The target is a nitrogen regulatory protein of the P-II family from Gammaproteobacteria. Its binding site spans two helical stretches and nearby loops, which a 93-residue minibinder meets mainly with its first and fourth helices.

Target sequence: MTLQPAYRVSVQVPPEHLQAVQEGICAVEPLRGGHYDRVMWIDAVGEEQFRPLPGAHPGYGRIGELAKVPSVRLVFVLPRDPERLARVIEAGIRPHHPWEVPAIFVDECWIWAPPS

Starting binder, the initial lead: GDLFSFFDSEEQLRRFARSFFYALLHRIRRRFGSSPEAERIRAKLLANEPLSDDDERFLEEGIDRLPADDQRLLRPFFERILEEFREYRRLRQ

Predicted complex (target, then binder):
Amino acid sequence: MTLQPAYRVSVQVPPEHLQAVQEGICAVEPLRGGHYDRVMWIDAVGEEQFRPLPGAHPGYGRIGELAKVPSVRLVFVLPRDPERLARVIEAGIRPHHPWEVPAIFVDECWIWAPPS
Amino acid sequence: GDLFSFFDSEEQLRRFARSFFYALLHRIRRRFGSSPEAERIRAKLLANEPLSDDDERFLEEGIDRLPADDQRLLRPFFERILEEFREYRRLRQ
């Protein structure tokens, strides 16, 4: 076990689409950690807040109106590989997410894991 | 790399397609309202049943009605999924 360079990725997902986004990600990325795969962390349901501006094509809400919607933080880890990260975002998350612009966060980090 | 070079099996394709169609159907329903076709497709996806040619046409027509940014994101995946399904059908004959 050593510290391995990684990306920690989180995405905000409406609860009714959580399973779809998870399947999208796992179709293109095994998310392996030792003898486990499909490894993810799923937080309790919270809220996501936003106000669509003119020019938006909102998947929820109306232009000019503040929206608060149920949202789940889905977290997973990738090796520090930019091509793998891009594939996960562009093929795993975005096409399976109900909103045009999902909130996606990426942190460079170190994970305590077996050498790969 | 090629963003579409990840379908290693028909099972993987079916899981990816099911999740993709579910999100796509949501975008269609939210913008254009529910319909008998949309509810039929939703029921099939929840039951893990295959879509018919008519179901696929409904989804494709839905993409055509979405904003340009949505179309640019979704159409390549939609077309690739259908092409892969056609390939697997051919291999089973």
């Amino acid at each position: 076990m050593t510290l391995q360079p990684a990306y920690r990725v989180s995405v905000q997902v409406p609860p009714e689409h959580l399973q779809a986004v998870q399947e999208g990600i796992c179709a293109v990325e095994p998310l392996r950690g030792g003898h486990y795969d499909r490894v993810m962390w799923i937080d309790a349901v919270g809220e996501e807040q936003f106000r669509p501006l003119p020019g938006a094509h909102p998947g929820y809400g109306r232009i000019g109106e503040l929206a608060k919607v149920p949202s789940v933080r889905l977290v997973f880890v990738l090796p520090r590989d930019p091509e793998r990260l891009a594939r996960v975002i562009e093929a795993g998350i975005r096409p399976h997410h109900p909103w045009e612009v999902p909130a996606i966060f990426v942190d460079e980090c170190w994970i305590w894991a077996p050498p790969s | 790399g090629d963003l579409f070079s990840f379908f290693d099996s028909e099972e993987q394709l079916r899981r990816f397609a099911r999740s993709f169609f579910y999100a796509l159907l949501h975008r269609i329903r939210r913008r254009f309202g529910s319909s008998p076709e949309a509810e039929r497709i939703r029921a099939k996806l929840l039951a893990n049943e295959p879509l018919s040619d008519d179901d696929e046409r409904f989804l494709e027509e839905g993409i055509d009605r979405l904003p340009a940014d949505d179309q640019r994101l979704l159409r390549p995946f939609f077309e690739r999924i259908l092409e892969e399904f056609r390939e697997y059908r051919r291999l089973r004959q």

All structures and outcomes here are predictions from a structural model, unverified by experiment.

## Variant 1: Q12N

Binder Gln12 rests on target Ala27 and hydrogen-bonds to its backbone. If the starting design acquires Q12N, which way does binding move?

Prediction: Upward, most likely, and this variant becomes the current lead. The shorter amide keeps both interactions, so the contacts alone do not explain the gain.

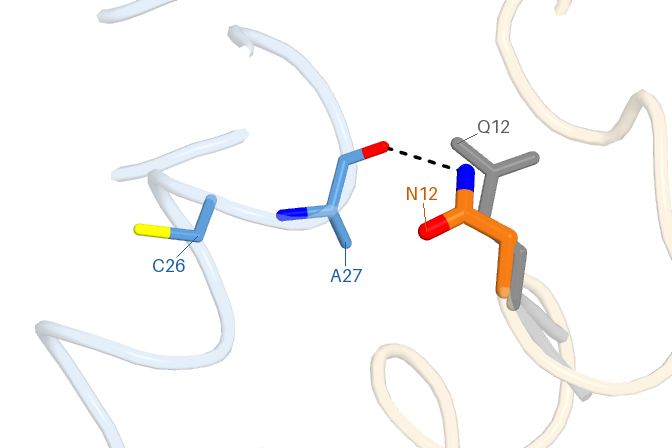
Q12N beside target Cys26 and Ala27, with the old side chain gray, the new one orange and target residues blue. These views use one predicted model apiece and draw its polar contacts as dashes; the text goes by what most predictions agree on, which may be fewer bonds.

## Variant 2: S19G+F32L

Binder Ser19 touches target Ala20 and His96, hydrogen-bonding to the latter; binder Phe32 has no steady target contact. Should I expect S19G+F32L to leave binding intact or change it?

Prediction: Change it, much for the worse. No reliable pose emerges. Glycine lacks serine's hydroxyl and can loosen a helix, though F32L may contribute.

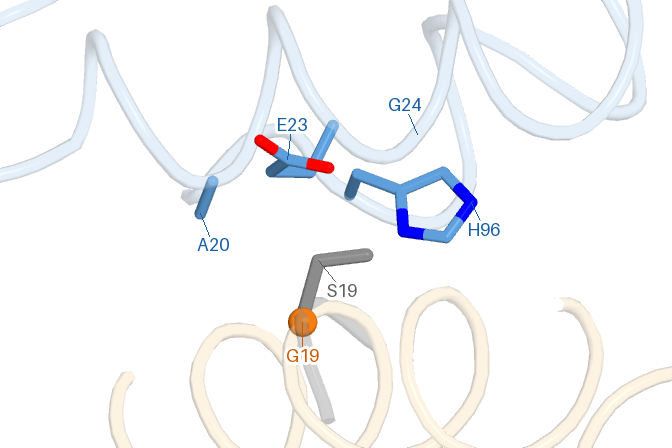
S19G with target Ala20, Glu23, Gly24 and His96.

## Variant 3: S19G+F77Y

Binder Phe77 lies against target Ala91 and Pro95, while Ser19 meets Ala20 and His96. Does S19G+F77Y make the binder stickier?

Prediction: No, far less sticky. The binder's placement becomes uncertain. Losing serine's hydroxyl could be responsible, as could adding one to a nonpolar patch.

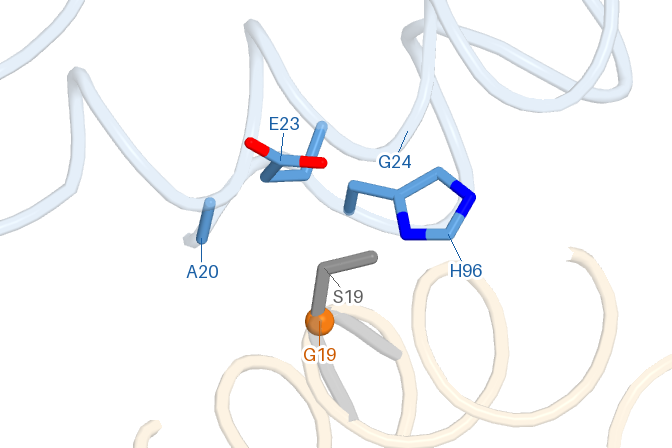
S19G near target Ala20 and His96.

## Variant 4: R15E

Binder Arg15 sits near the like-charged target Arg38. Does R15E weaken the interaction?

Prediction: Yes, greatly, leaving no dependable pose. Reversing the charge looks attractive, but target Glu23, which pairs with Arg15 in the starting design, may repel a glutamate.

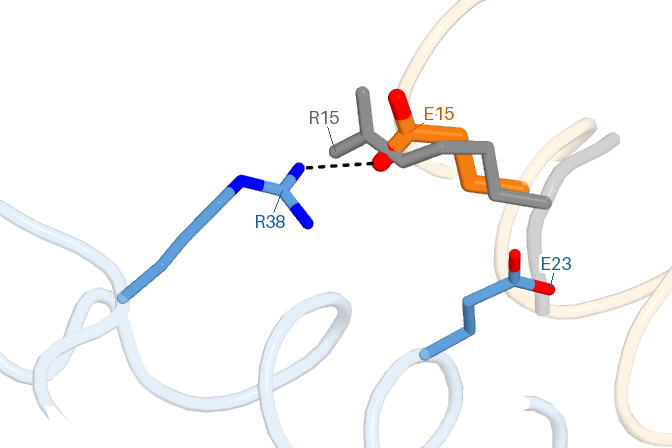
R15E with target Glu23 and Arg38.

## Variant 5: F16K

Binder Phe16 nestles against target Ala27, Val28 and His96. If the current lead acquires F16K, where does binding go?

Prediction: Sharply downward, most likely. The model cannot settle on a complex, probably because a charged, flexible lysine suits this largely nonpolar surface poorly.

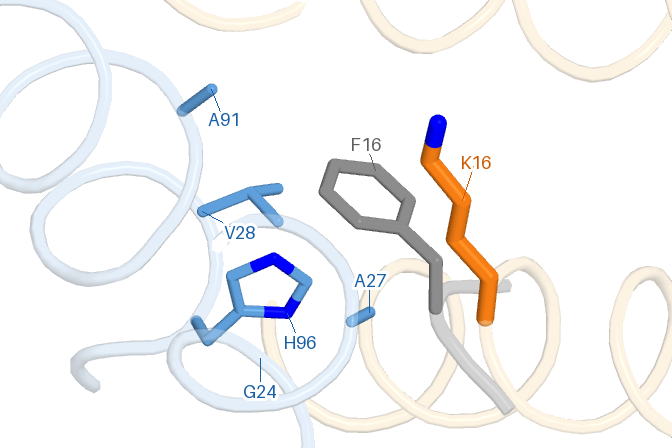
F16K among target Ala27, Val28 and His96.

## Variant 6: F77V

The ring of binder Phe77 covers target Ala91 and Pro95. Should I expect F77V to preserve binding or alter it?

Prediction: Alter it, much for the worse, with no trustworthy pose. Valine is nonpolar too, but may be too short to fill the ring's space.

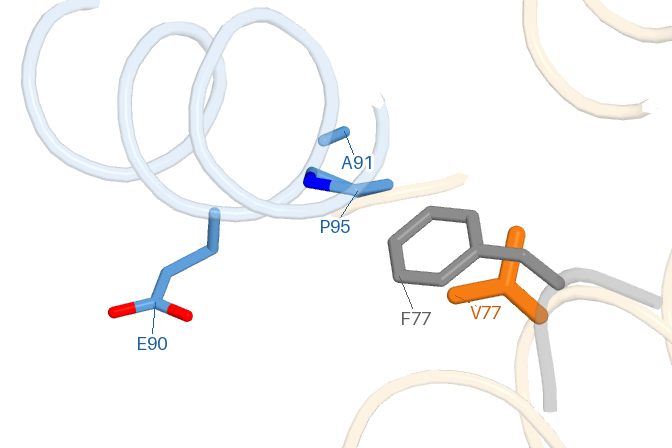
F77V beside target Glu90, Ala91 and Pro95.

## Variant 7: L73Q

Binder Leu73 leans on target Arg94. Does L73Q make the binder stickier?

Prediction: No, far less sticky, and the docking is unresolved. Leucine plausibly shields the hydrocarbon part of arginine's side chain better than polar glutamine does.

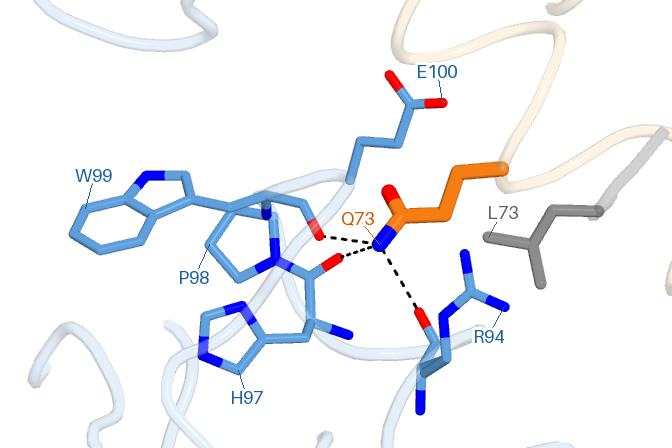
L73Q near target Arg94 and Glu100.

## Variant 8: N12V+R30L

Binder Asn12 touches target Ala27 and bonds to its backbone. Binder Arg30 hydrogen-bonds to the backbone of target Gly59 and lies against Gly59 and Tyr60. Does N12V+R30L weaken the interaction?

Prediction: Yes, severely. Val12 has no steady contact, and Leu30 only grazes target His17. Neither side chain can hydrogen-bond, which may explain the loss, but their effects cannot be separated.

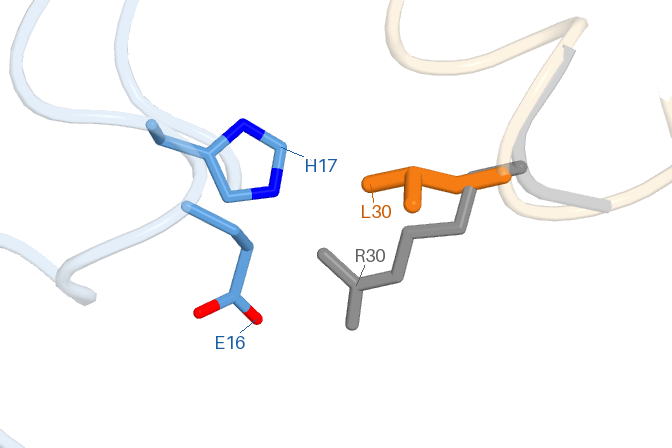
R30L with target Glu16 and His17.

## Variant 9: Y22R+F77S

Binder Tyr22 rests on target His17, and Phe77 on Ala91 and Pro95. Supposing the current lead gains Y22R+F77S, which way does binding move?

Prediction: Steeply downward, most likely, without a credible pose. Two aromatic contacts are removed together. The loss at 77 might suffice, given F77V, so Y22R remains hard to judge.

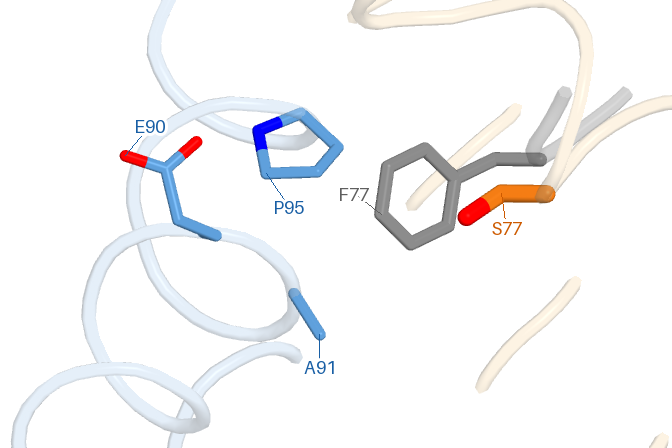
F77S near target Ala91 and Pro95.

## Variant 10: S19P+L73W

Binder Ser19 contacts target Ala20 and His96, and Leu73 contacts Arg94. Should I expect S19P+L73W to leave binding intact?

Prediction: No, it changes much for the worse, and no clear binding mode appears. Proline may kink the first helix, and bulky tryptophan may crowd the interface.

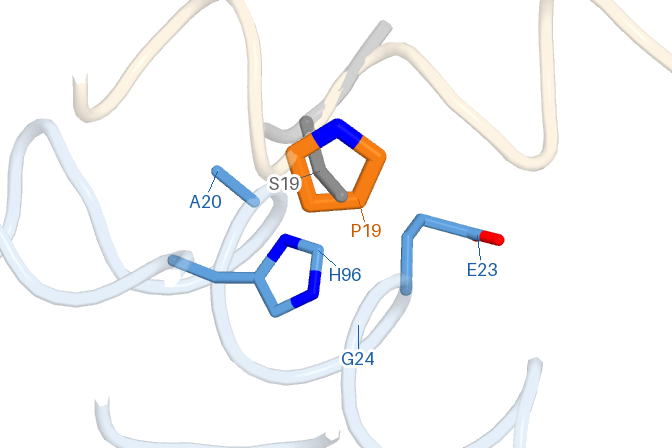
S19P beside target Ala20 and His96.

## Variant 11: L3T+R27Q

Binder Leu3 touches target Arg87, while binder Arg27 hydrogen-bonds to the backbone of target His97 and Trp99. Does L3T+R27Q make the binder stickier?

Prediction: No, much less sticky, with its position in doubt. Glutamine may fall short of the loop that arginine reaches, and threonine offers less nonpolar surface than leucine.

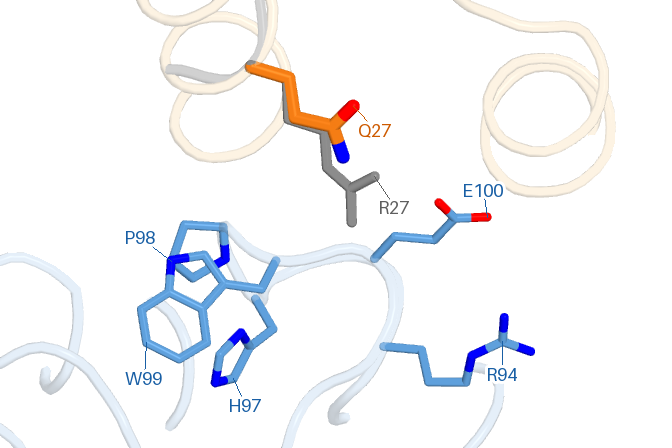
R27Q with target His97, Pro98 and Trp99.

## Variant 12: A23N+H26F

Binder Ala23 touches target His96. Binder His26 hydrogen-bonds to target His17 and lies against it and Pro98. Does A23N+H26F weaken the interaction?

Prediction: No, the interaction tightens, and this variant becomes the current lead. Asn23 hydrogen-bonds to the backbone of target Pro95 and His97 and presses against His96 and His97. Phe26 gives up the hydrogen bond but adds target Trp99 to its packing, while binder Arg30 gains a bond to Pro98's backbone. A fuller grip on this loop probably helps, though neither edit is tested alone.

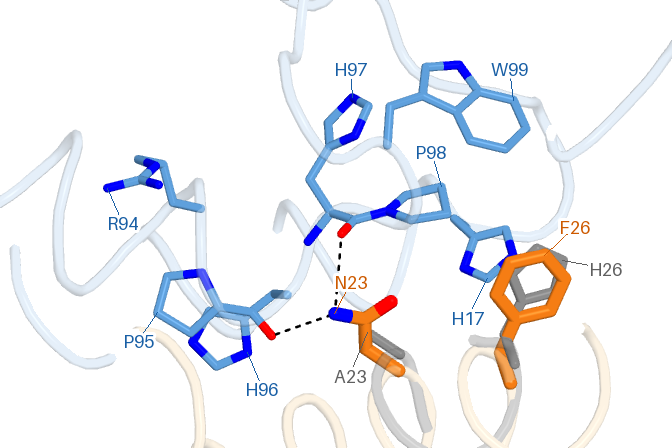
A23N+H26F with target His17 and Pro95 through Trp99.

## Variant 13: R15M+S19G

Binder Arg15 remains near target Arg38, and Ser19 touches Ala20 and bonds to His96. If the current lead acquires R15M+S19G, where does binding go?

Prediction: Far downward, most likely, with no convincing pose. Every variant containing S19G fares badly, casting suspicion on glycine, although it always has a companion edit.

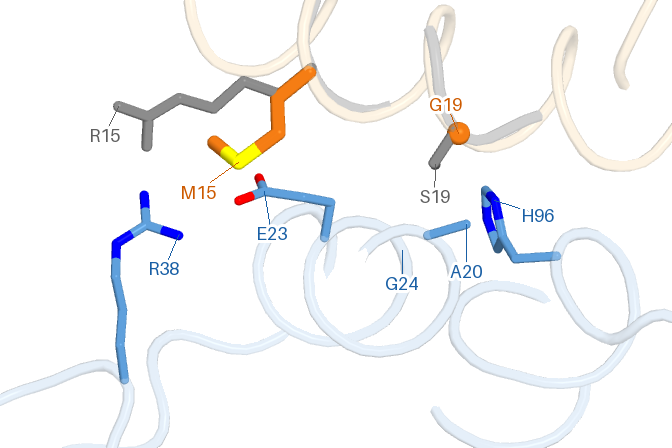
R15M+S19G near target Ala20, Glu23, Arg38 and His96.

## Variant 14: L73Q

In the current lead, binder Leu73 contacts both target Arg94 and Pro95. Should I expect L73Q to preserve binding here or change it?

Prediction: Change it, for the worse, though less drastically than before. Gln73 merely brushes target Arg94 and Glu100, while binder Arg30 picks up target Trp99. The added loop contacts from A23N+H26F may cushion the loss of nonpolar packing.

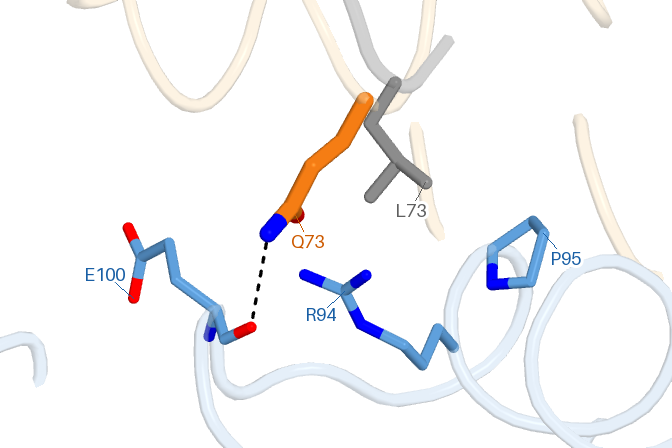
L73Q with target Arg94, Pro95 and Glu100.

## Variant 15: D64S

Binder Asp64, in the third helix, has no steady target contact. Does D64S make the binder stickier?

Prediction: No, far less sticky. Ser64 has no steady contact either, yet binder Arg30 loses its bond to target Pro98, and Leu73 loses Pro95. The effect seems indirect, perhaps a shift in the binder's helices.

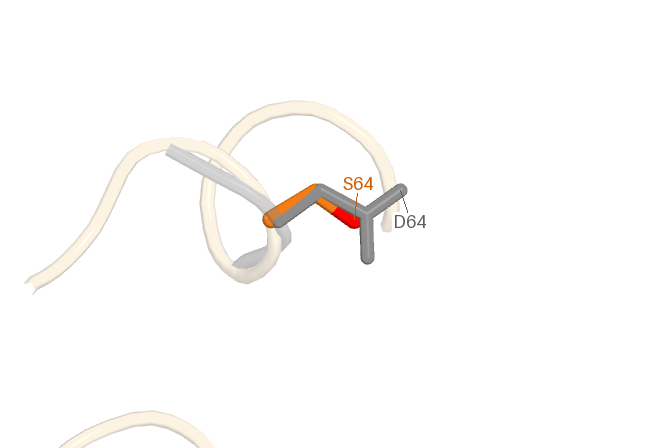
D64S, with no target residue close enough to be drawn.

## Variant 16: F26Y+L74F

Binder Phe26 lies against target His17, Pro98 and Trp99, while binder Leu74 just skims Pro95. Does F26Y+L74F weaken the interaction?

Prediction: No, it tightens, making this variant the current lead. Phe74 now sits against Pro95, Tyr26 keeps His17 and Pro98 but loses Trp99, and binder Arg27 adds a bond to Pro98's backbone. Aromatic rings pack well on proline, a plausible reason, but the credit belongs to the pair.

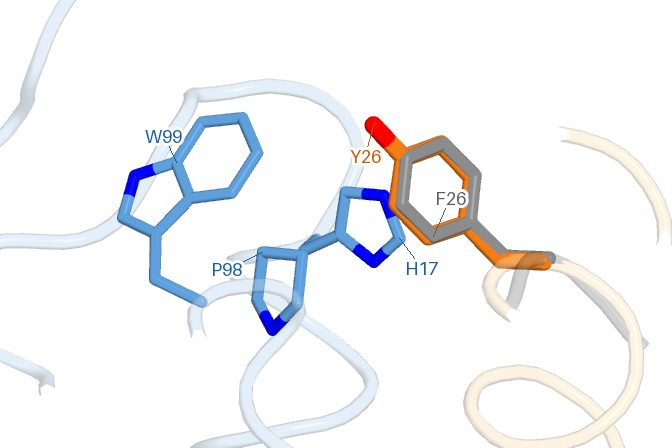
F26Y beside target His17, Pro98 and Trp99.

## Variant 17: F20L+R27F

Binder Phe20 rests on target Pro95 and makes a backbone hydrogen bond with His96. Binder Arg27 bonds to the backbone of target His97, Pro98 and Trp99. If the current lead acquires F20L+R27F, which way does binding move?

Prediction: Sharply downward, most likely, with no well-defined complex. Phenylalanine cannot supply arginine's hydrogen bonds, and leucine may cover Pro95 less well; either could matter.

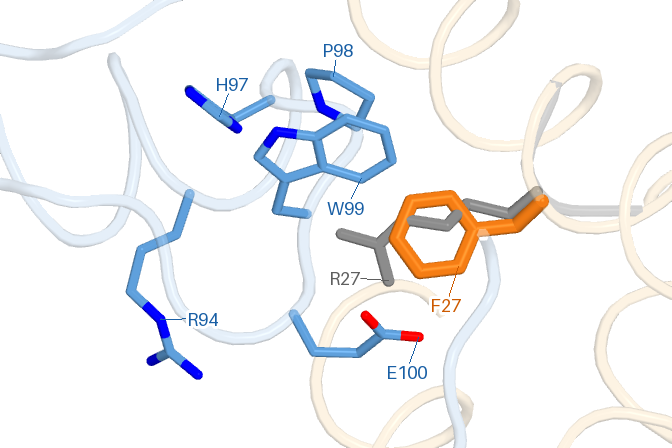
R27F near target His97, Pro98 and Trp99.

## What the target wants

The best design overall is variant 16, carrying Q12N+A23N+H26Y+L74F relative to the start. It is predicted to bind far better, with a confidently modelled interface.

Final sequence: GDLFSFFDSEENLRRFARSFFYNLLYRIRRRFGSSPEAERIRAKLLANEPLSDDDERFLEEGIDRLPADDQRLFRPFFERILEEFREYRRLRQ

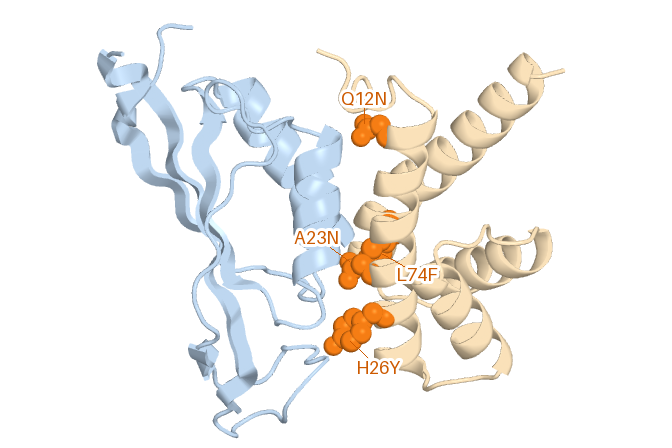
The final complex, with the target pale blue, the binder pale orange and side chains that differ from the start as orange spheres.

The predictions favor large nonpolar side chains over target Ala27, Val28, Ala91, Arg94 and Pro95. Binder Phe16, Leu73 and Phe77 have the clearest support from single edits, with Phe6, Phe20 and Phe74 completing the patch.

They also favor hydrogen-bond donors facing the target backbone: binder Asn12 at Ala27, and Asn23, Arg27 and Arg30 along Pro95 through Trp99, with Arg30 also pairing with Glu100. Binder Ser19 provides a small polar partner for target His96, and an aromatic ring at 26 covers His17 and Pro98. Apart from Asn12, these preferences rest on paired edits.

The predictions argue against lysine at binder position 16, glutamine at 73, valine at 77, glutamate at 15 and, less certainly, glycine or proline at 19. Asp64 is also worth keeping, although it makes no steady contact with the target.